# Pairing with a strand on SEC14-like protein 4

An exposed β-strand poses a double problem for a binder: its backbone needs hydrogen-bond partners, while the nonpolar and charged side chains around it need complementary neighbours. SEC14-like protein 4 from Orchesella cincta presented such a site to an 81-residue minibinder. All structures here were computed, and outcomes reflect predictions rather than measured affinities.

Target sequence: MIYTPEGNEVAILQQFKEAVVDLNQADVVLLRFLRARDYDLENAEKMLRNAVKWREEIGIDNYLQWEFPPYYQSCVRNLKFVCWLFVGKWPVKQLLENGETEQMLRYMYTIMEKSVITTKECGTPGYLILDMDGLTYAQSTHIASLKFAYNSFQKMEQCFPEIIKALYIINAPWIFTFAFNFVKGVFAKRRWKK

Starting binder: MSEYDPKAIDKRIAKEYRDRLKALKNGDPEELLAVLEEMERSLVKSREDGDAFVSRSPRFVTVMLPKDVSRALRDVFRRLA

The two are predicted to dock like this:
């Protein structure tokens, strides 16, 4: 997939640029938000304005300078447009219980922002691999951990659109199907609401 | 229910992708991408059939891979990365 406007996108991108000229966003950003909302200008504008506000509030530009702690670094690996998360090695439940929520969010948002850069450089959205090897029953049924995962994917869809084109889940234990259906169900309700 | 579960990939298709992943020799990332794209296309059909609760991102599909495909993918990725 190319981040260059094609066909009817040329005209609708120009309309969108005029509608959000005050946000001073690059064309590639505008195109991602248009595509994420099926070229619905009103919904794309709402989405973009919310994302820009949120990115300013958290200071996302400063996140790229942050060096992951060594333990966090071992839980992600990149090969161009393929991002591999070793979810089963990242002890989300214990980290949340230890009060590390802010650092965990910073880690996830940094991975997402680096993916924005990589996908622009490669000219295509990437693949996200979720490797569940090592995921425990306790983590799979821990509600706060499920909410953290849900909120992370929600934020990716809302503020980092068009950075992945498929999510592959591997090495998932049978209990993960329960956890996945929980997250998917809540996630689908918010997305399916017309 | 099983129609909405991507891990129910046809065994012949899964075997094909496993074998292709095992055959990647030189560690070319573009060859890996080609296999991942073909896997994505083979599973996009369930999304196009109107499965509203799988994923509604315009360009985003979520799938669970069988264990033999997953192992082959991890071996290639570990060698390349």
């Amino acid at each position: 997939m190319i981040y260059t406007p094609e066909g009817n996108e040329v005209a609708i991108l120009q309309q969108f640029k005029e509608a959000v000229v005050d946000l001073n966003q690059a064309d590639v950003v505008l195109l991602r938000f248009l595509r994420a909302r099926d070229y619905d200008l009103e919904n794309a504008e709402k989405m973009l304005r919310n994302a820009v506000k949120w990115r300013e509030e958290i200071g996302i530009d400063n996140y790229l300078q942050w060096e992951f702690p060594p333990y966090y670094q071992s839980c992600v690996r990149n090969l161009k447009f393929v991002c591999w998360l070793f979810v089963g090695k990242w002890p989300v439940k214990q980290l949340l219980e230890n009060g590390e929520t802010e650092q965990m969010l910073r880690y996830m948002y940094t991975i997402m922002e680096k993916s924005v850069i990589t996908t622009k450089e490669c000219g295509t959205p990437g693949y996200l691999i979720l490797d569940m090897d090592g995921l425990t029953y306790a983590q799979s049924t821990h509600i706060a951990s499920l909410k953290f995962a849900y909120n992370s994917f929600q934020k990716m869809e809302q503020c980092f659109p068009e950075i992945i084109k498929a999510l592959y889940i591997i090495n998932a234990p049978w209990i993960f199907t329960f956890a996945f259906n929980f997250v998917k169900g809540v996630f689908a309700k918010r997305r399916w609401k017309k | 229910m099983s129609e909405y579960d991507p891990k129910a990939i046809d065994k012949r298709i899964a075997k094909e992708y496993r074998d292709r992943l095992k055959a990647l020799k030189n560690g070319d990332p573009e060859e890996l991408l080609a296999v991942l794209e073909e896997m994505e296309r083979s599973l996009v059909k369930s999304r196009e059939d109107g499965d509203a609760f799988v994923s509604r991102s315009p360009r985003f599909v979520t799938v669970m891979l069988p264990k033999d495909v997953s192992r082959a993918l991890r071996d290639v990725f570990r060698r390349l990365a």

The binder's strand paired with the target's K165, L167 and I169. Its helix 2 lay against the target's Y127 and Y168, and helix 3 against W84. Each design was made from, and compared with, the best so far, called the working design.

## The strand and its flanking helices

P29I/E40A/V61I/L73G was a poorer predicted binder. Binder A40 lost glutamate's hydrogen bonds to the target's Y127 and Y168, G73 gave up the target's W84, and the pose shifted. Trimming side chains on both helices may have loosened the fit, though no substitution was isolated.

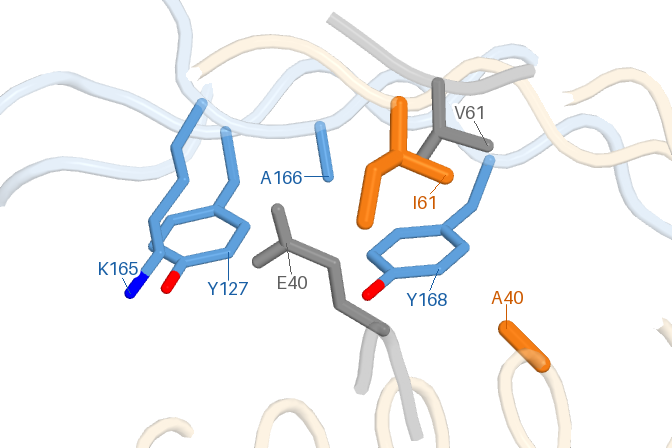
V61I and E40A near target Y127, K165, A166 and Y168, with old side chains gray, new ones orange and target residues blue. Only one of the repeated predictions is pictured each time, with dashes for its possible hydrogen bonds; the text counts only contacts that most of the models share.

L80Q scored below the starting design. The glutamine in helix 3 still met the target's L79, but the binder moved. A polar amide probably suited this nonpolar neighbour less well than leucine.

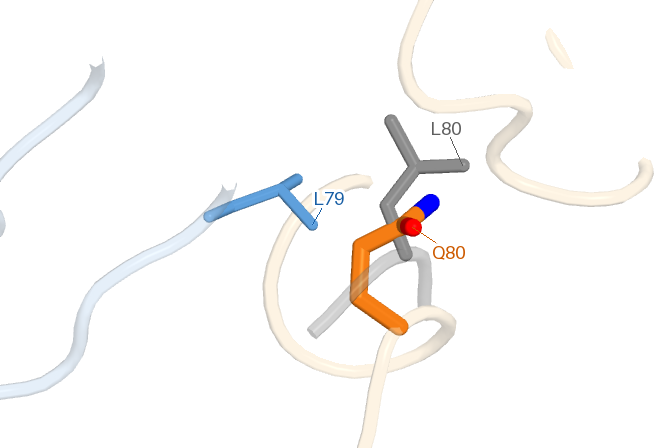
L80Q beside target L79.

T62Y was a better predicted binder and became the working design. On the binder's strand, threonine had touched the target's L167 and F180; tyrosine kept both and reached F187. Fuller coverage of this hydrophobic patch plausibly explained the gain.

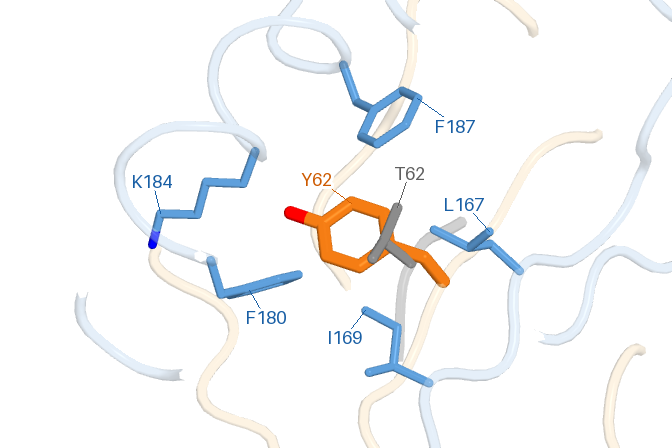
T62Y with target L167, I169, F180, K184 and F187.

## Helix 3 and the loop before the strand

The calculation strongly disfavored L36Y/V54I/P58H/F77V. No reliable pose emerged, so new contacts could not be read. Binder L36 had nestled against the target's V82, Y127 and Y168, and F77 against R77, L79, V82 and W84. Crowding the first site or underfilling the second could have been responsible.

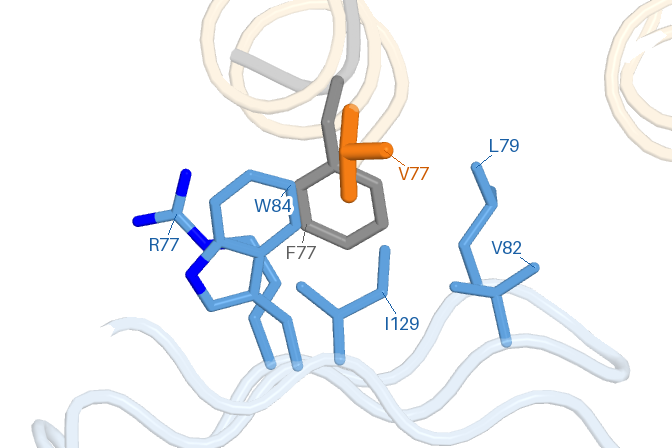
F77V with target R77, L79, V82, W84 and I129.

R56F was less likely to bind, by the model. The arginine in the binder's loop had rested against the target's K189, whereas phenylalanine found no lasting partner, perhaps leaving a nonpolar ring exposed.

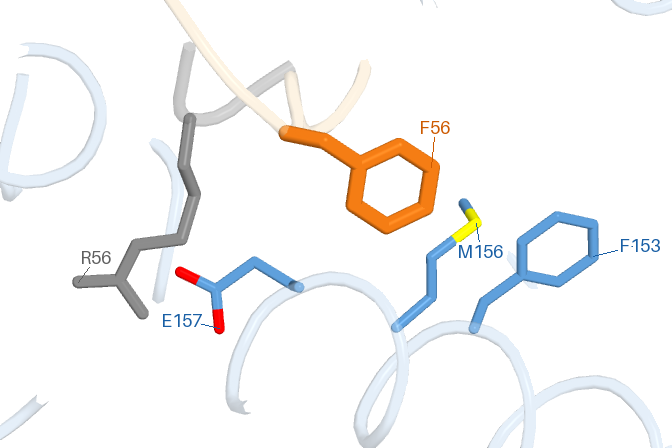
R56F near target F153, M156 and E157, with the old binder overlaid on the new pose.

L32P/R56K/R74A/F77N scored far below the working design. Binder K56 still met the target's K189, but A74 lost the salt bridge to target D133, and N77 retained only W84 of its target partners. Proline may also have distorted helix 2.

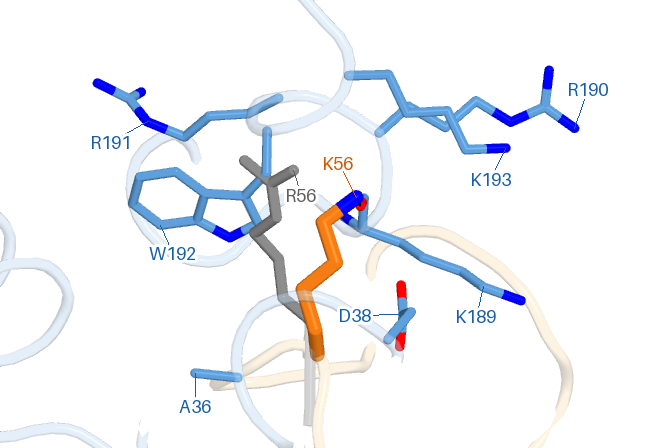
R56K with target K189, R190, R191 and W192.

S70K alone gave a much poorer predicted binder, with no dependable pose. The serine in helix 3 had sat against the target's I170, where a long, charged lysine may not have fitted.

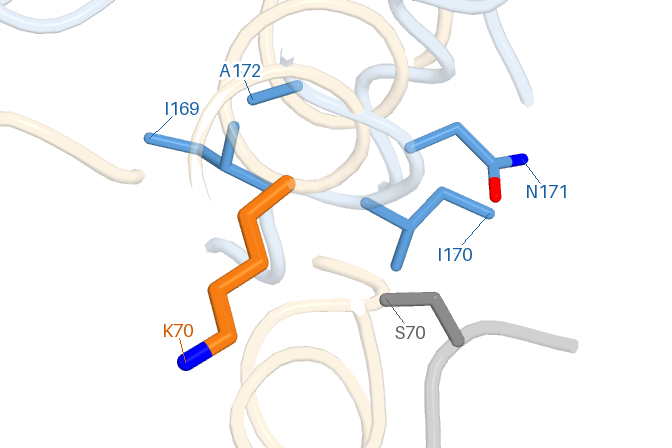
S70K near target I169, I170, N171 and A172, with the variant overlaid on the earlier pose.

## Contacts on either side of the paired strands

E40R/M64I was favored by the calculation and carried forward. Binder R40 kept the hydrogen bond to the target's Y168 backbone but replaced a salt bridge to K165 with a like-charge approach. Binder E37 gained a hydrogen bond to target Y127, a partner R40 had released. Binder I64 held the target's I169 and F176 but lost A172. These contacts did not clearly explain the improvement.

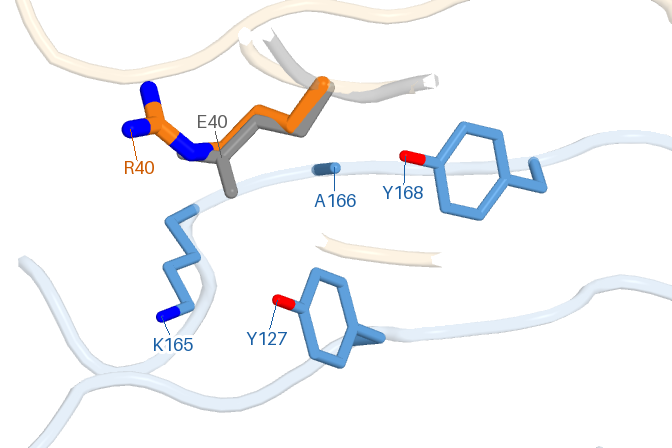
E40R with target Y127, K165, A166 and Y168.

V61I/I64M scored level with the working design and was not retained. Binder I61 preserved the backbone bonds to the target's K165 and L167, and M64 still touched target I169. Restoring methionine at no evident cost hinted that R40 had driven the previous gain, although V61I clouded the comparison.

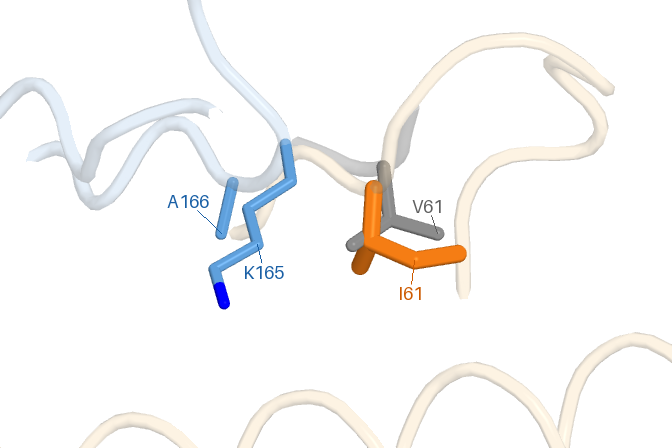
V61I beside target K165 and A166.

P29I/P58G/R74K/F77L was more likely to bind, by the model, and became the working design. Binder I29 kept proline's contacts with the target's L79 and K80, while G58 remained unengaged. Binder K74 preserved the salt bridges to target D131 and D133. Binder L77 stayed on the target's W84, trading R77, L79 and V82 for I129, and binder S70 gained a hydrogen bond to the target's N171 backbone. Helix 3 may have seated better, but credit belonged to the set.

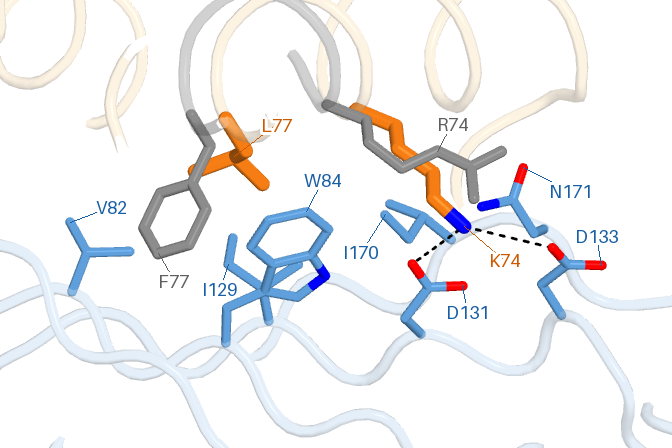
R74K and F77L with target W84, I129, D131 and D133.

## The hydrophobic patch and the rim

Y4Q left the prediction essentially unchanged and was set aside. Glutamine lost the tyrosine's contact with the target's T177, suggesting that this contact near the binder's N-terminus mattered little.

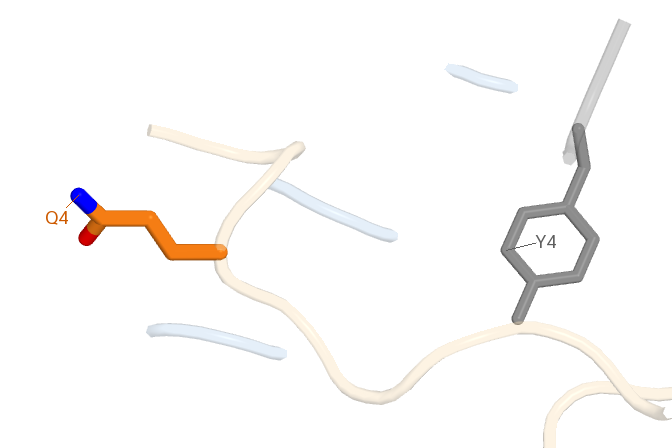
Y4Q, with the old binder overlaid on the new pose and no target residue close enough to draw.

L33V/Y62V also scored about even and was not adopted. Binder V33 kept the target's F81 and Y127 but lost K80; V62 kept the target's L167, F180 and F187 but lost K184. Nonpolar contact at position 62 therefore seemed to matter more than an aromatic ring.

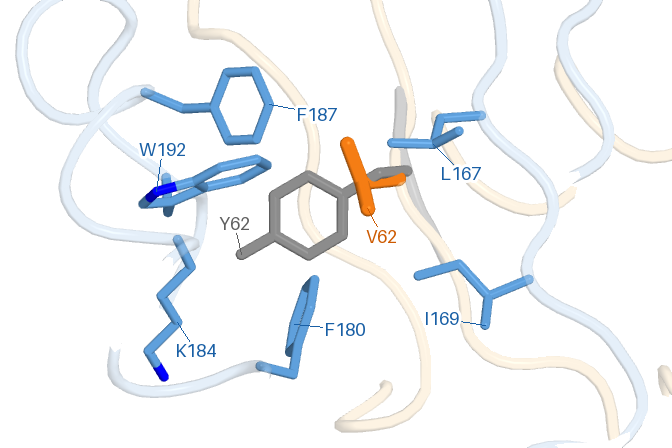
Y62V with target L167, F180, K184 and F187.

R40I/R56K/V61E/L65F was a far poorer predicted binder, and its pose shifted. Binder E61 and F65 maintained the strand pairing, and K56, like the arginine before it, only grazed the target. Binder I40, however, lost the hydrogen bond to the target's Y168 and the contacts with K165 and A166. That loss, or the charge introduced on the strand, may have been costly.

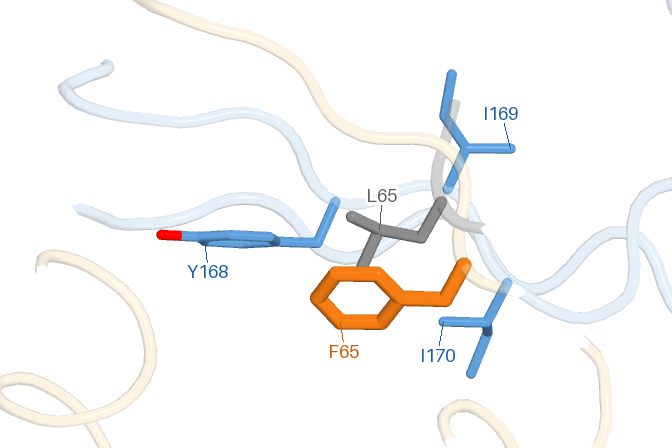
L65F with target Y168, I169 and I170.

Y4E/F53Y/R56Y/S70E was heavily disfavored by the calculation. The binder shifted, its E4 and Y53 leaving the target's T177 and F187 respectively, while Y56 made only glancing contact. Binder E70 kept serine's contacts with target I170 and N171. As with S70K, a longer, charged side chain there was a suspect, though here it was not isolated.

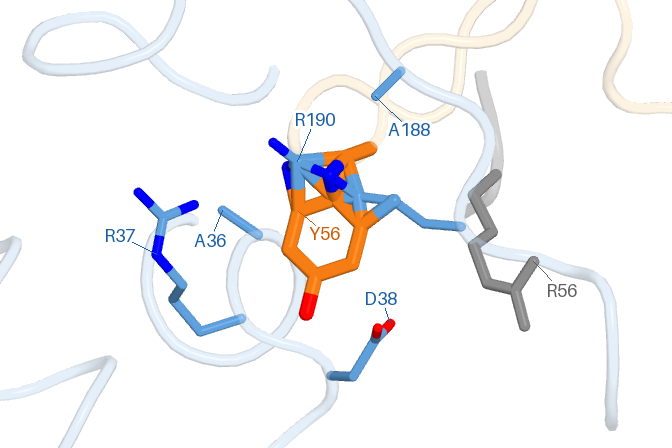
R56Y near target A36, R37 and D38, with the old binder overlaid on the new pose.

Y62F was about as likely to bind, by the model, so tyrosine stayed. Phenylalanine covered the same target residues and added I169, implying that the hydroxyl was dispensable.

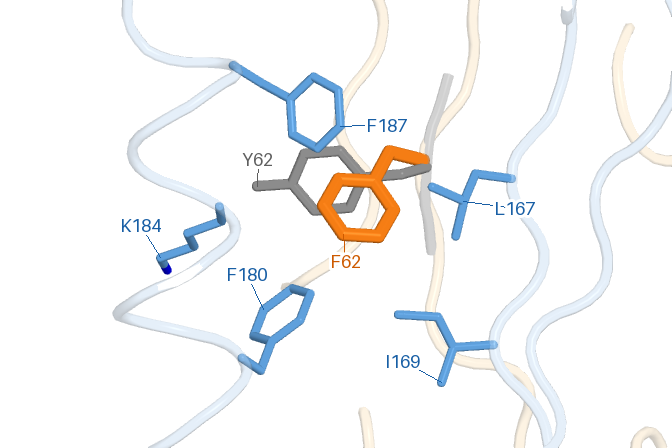
Y62F with target L167, I169, F180, K184 and F187.

## Charged residues around the site

S46A/R59A/Y62P/K74E scored below the working design. Binder position 46 made no lasting contact in either form, but A59 lost the salt bridge to the target's E9 and the hydrogen bond to Y39. Binder P62 kept only the target's F187, and E74 faced target D131 with a like charge instead of bridging to D131 and D133. Any of these changes could have contributed.

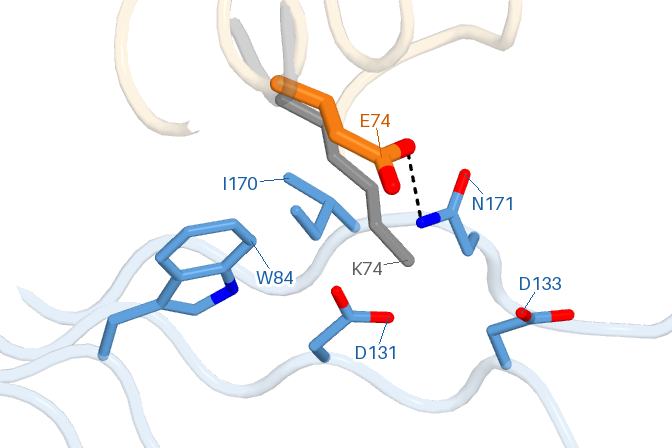
K74E with target W84, D131, D133 and N171.

Y4R made no appreciable difference to the calculation and was dropped. Like glutamine, arginine lost the target's T177. Binder R59 meanwhile exchanged target E9 for D38 and E162, suggesting that it had a choice of acidic partners.

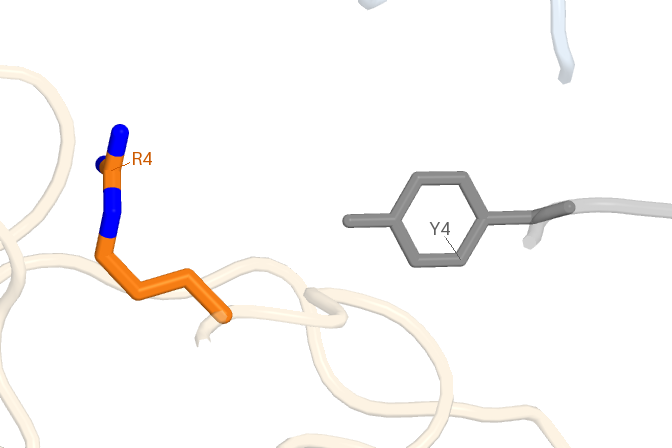
Y4R, with the old binder overlaid on the new pose and no target residue within drawing range.

I29D/M39W was a poorer predicted binder, although binder D29 gained a salt bridge to the target's K80 and W39 still met target Y168. The contacts did not explain the decline; a carboxylate beside the target's L79 or the bulk of tryptophan may have outweighed the ion pair.

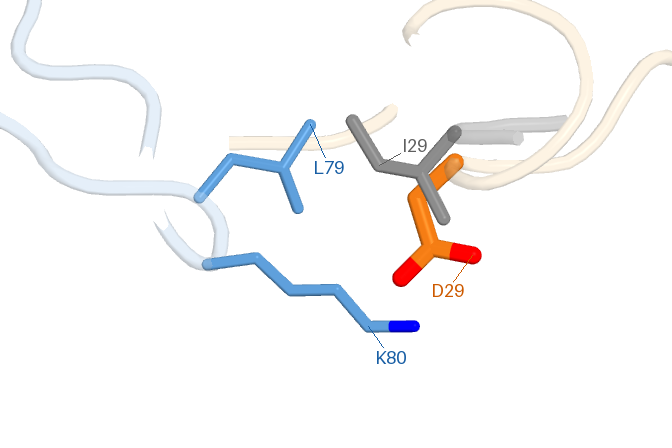
I29D beside target L79 and K80.

## The interface as a whole

The best design combined P29I/E40R/P58G/T62Y/M64I/R74K/F77L. It was a far better predicted binder than the start, and its interface was modelled with confidence.

Final binder: MSEYDPKAIDKRIAKEYRDRLKALKNGDIEELLAVLEEMRRSLVKSREDGDAFVSRSGRFVYVILPKDVSRALKDVLRRLA

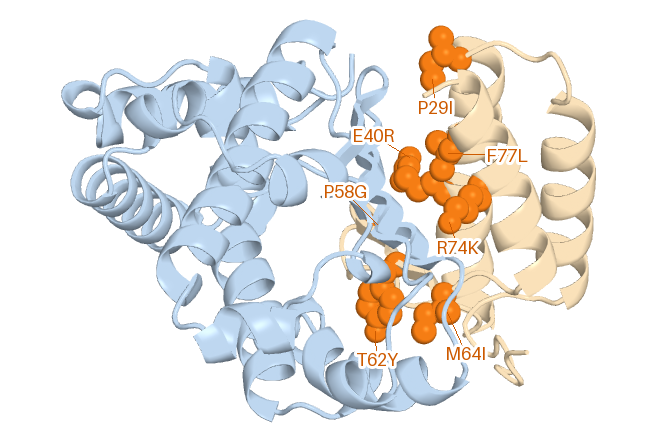
The final complex, with the target pale blue, the binder pale orange and side chains that differ from the start shown as orange spheres.

The predictions favored a binder whose V61, V63 and L65 paired backbone to backbone with the target's K165, L167 and I169. Position 62 needed to cover the target's L167, F180 and F187: tyrosine improved on threonine, and phenylalanine or, alongside L33V, valine served comparably. In helix 2, the favored design set nonpolar residues at 33, 36 and 39 against the target's F81, Y127 and Y168, with R40 bonded to the Y168 backbone. In helix 3, it kept a small serine at 70, a positive charge at 74 facing target D131 and D133, leucine at 77 against target W84 and I129, and leucine at 80 against target L79. Binder position 4 tolerated change.

The clearest substitutions to avoid, each disfavored on its own, were lysine at 70, glutamine at 80 and phenylalanine at 56. With less certainty, because they came in combinations, the predictions also argued against removing the positive charge at 74, placing valine or asparagine at 77, and putting alanine or isoleucine at 40.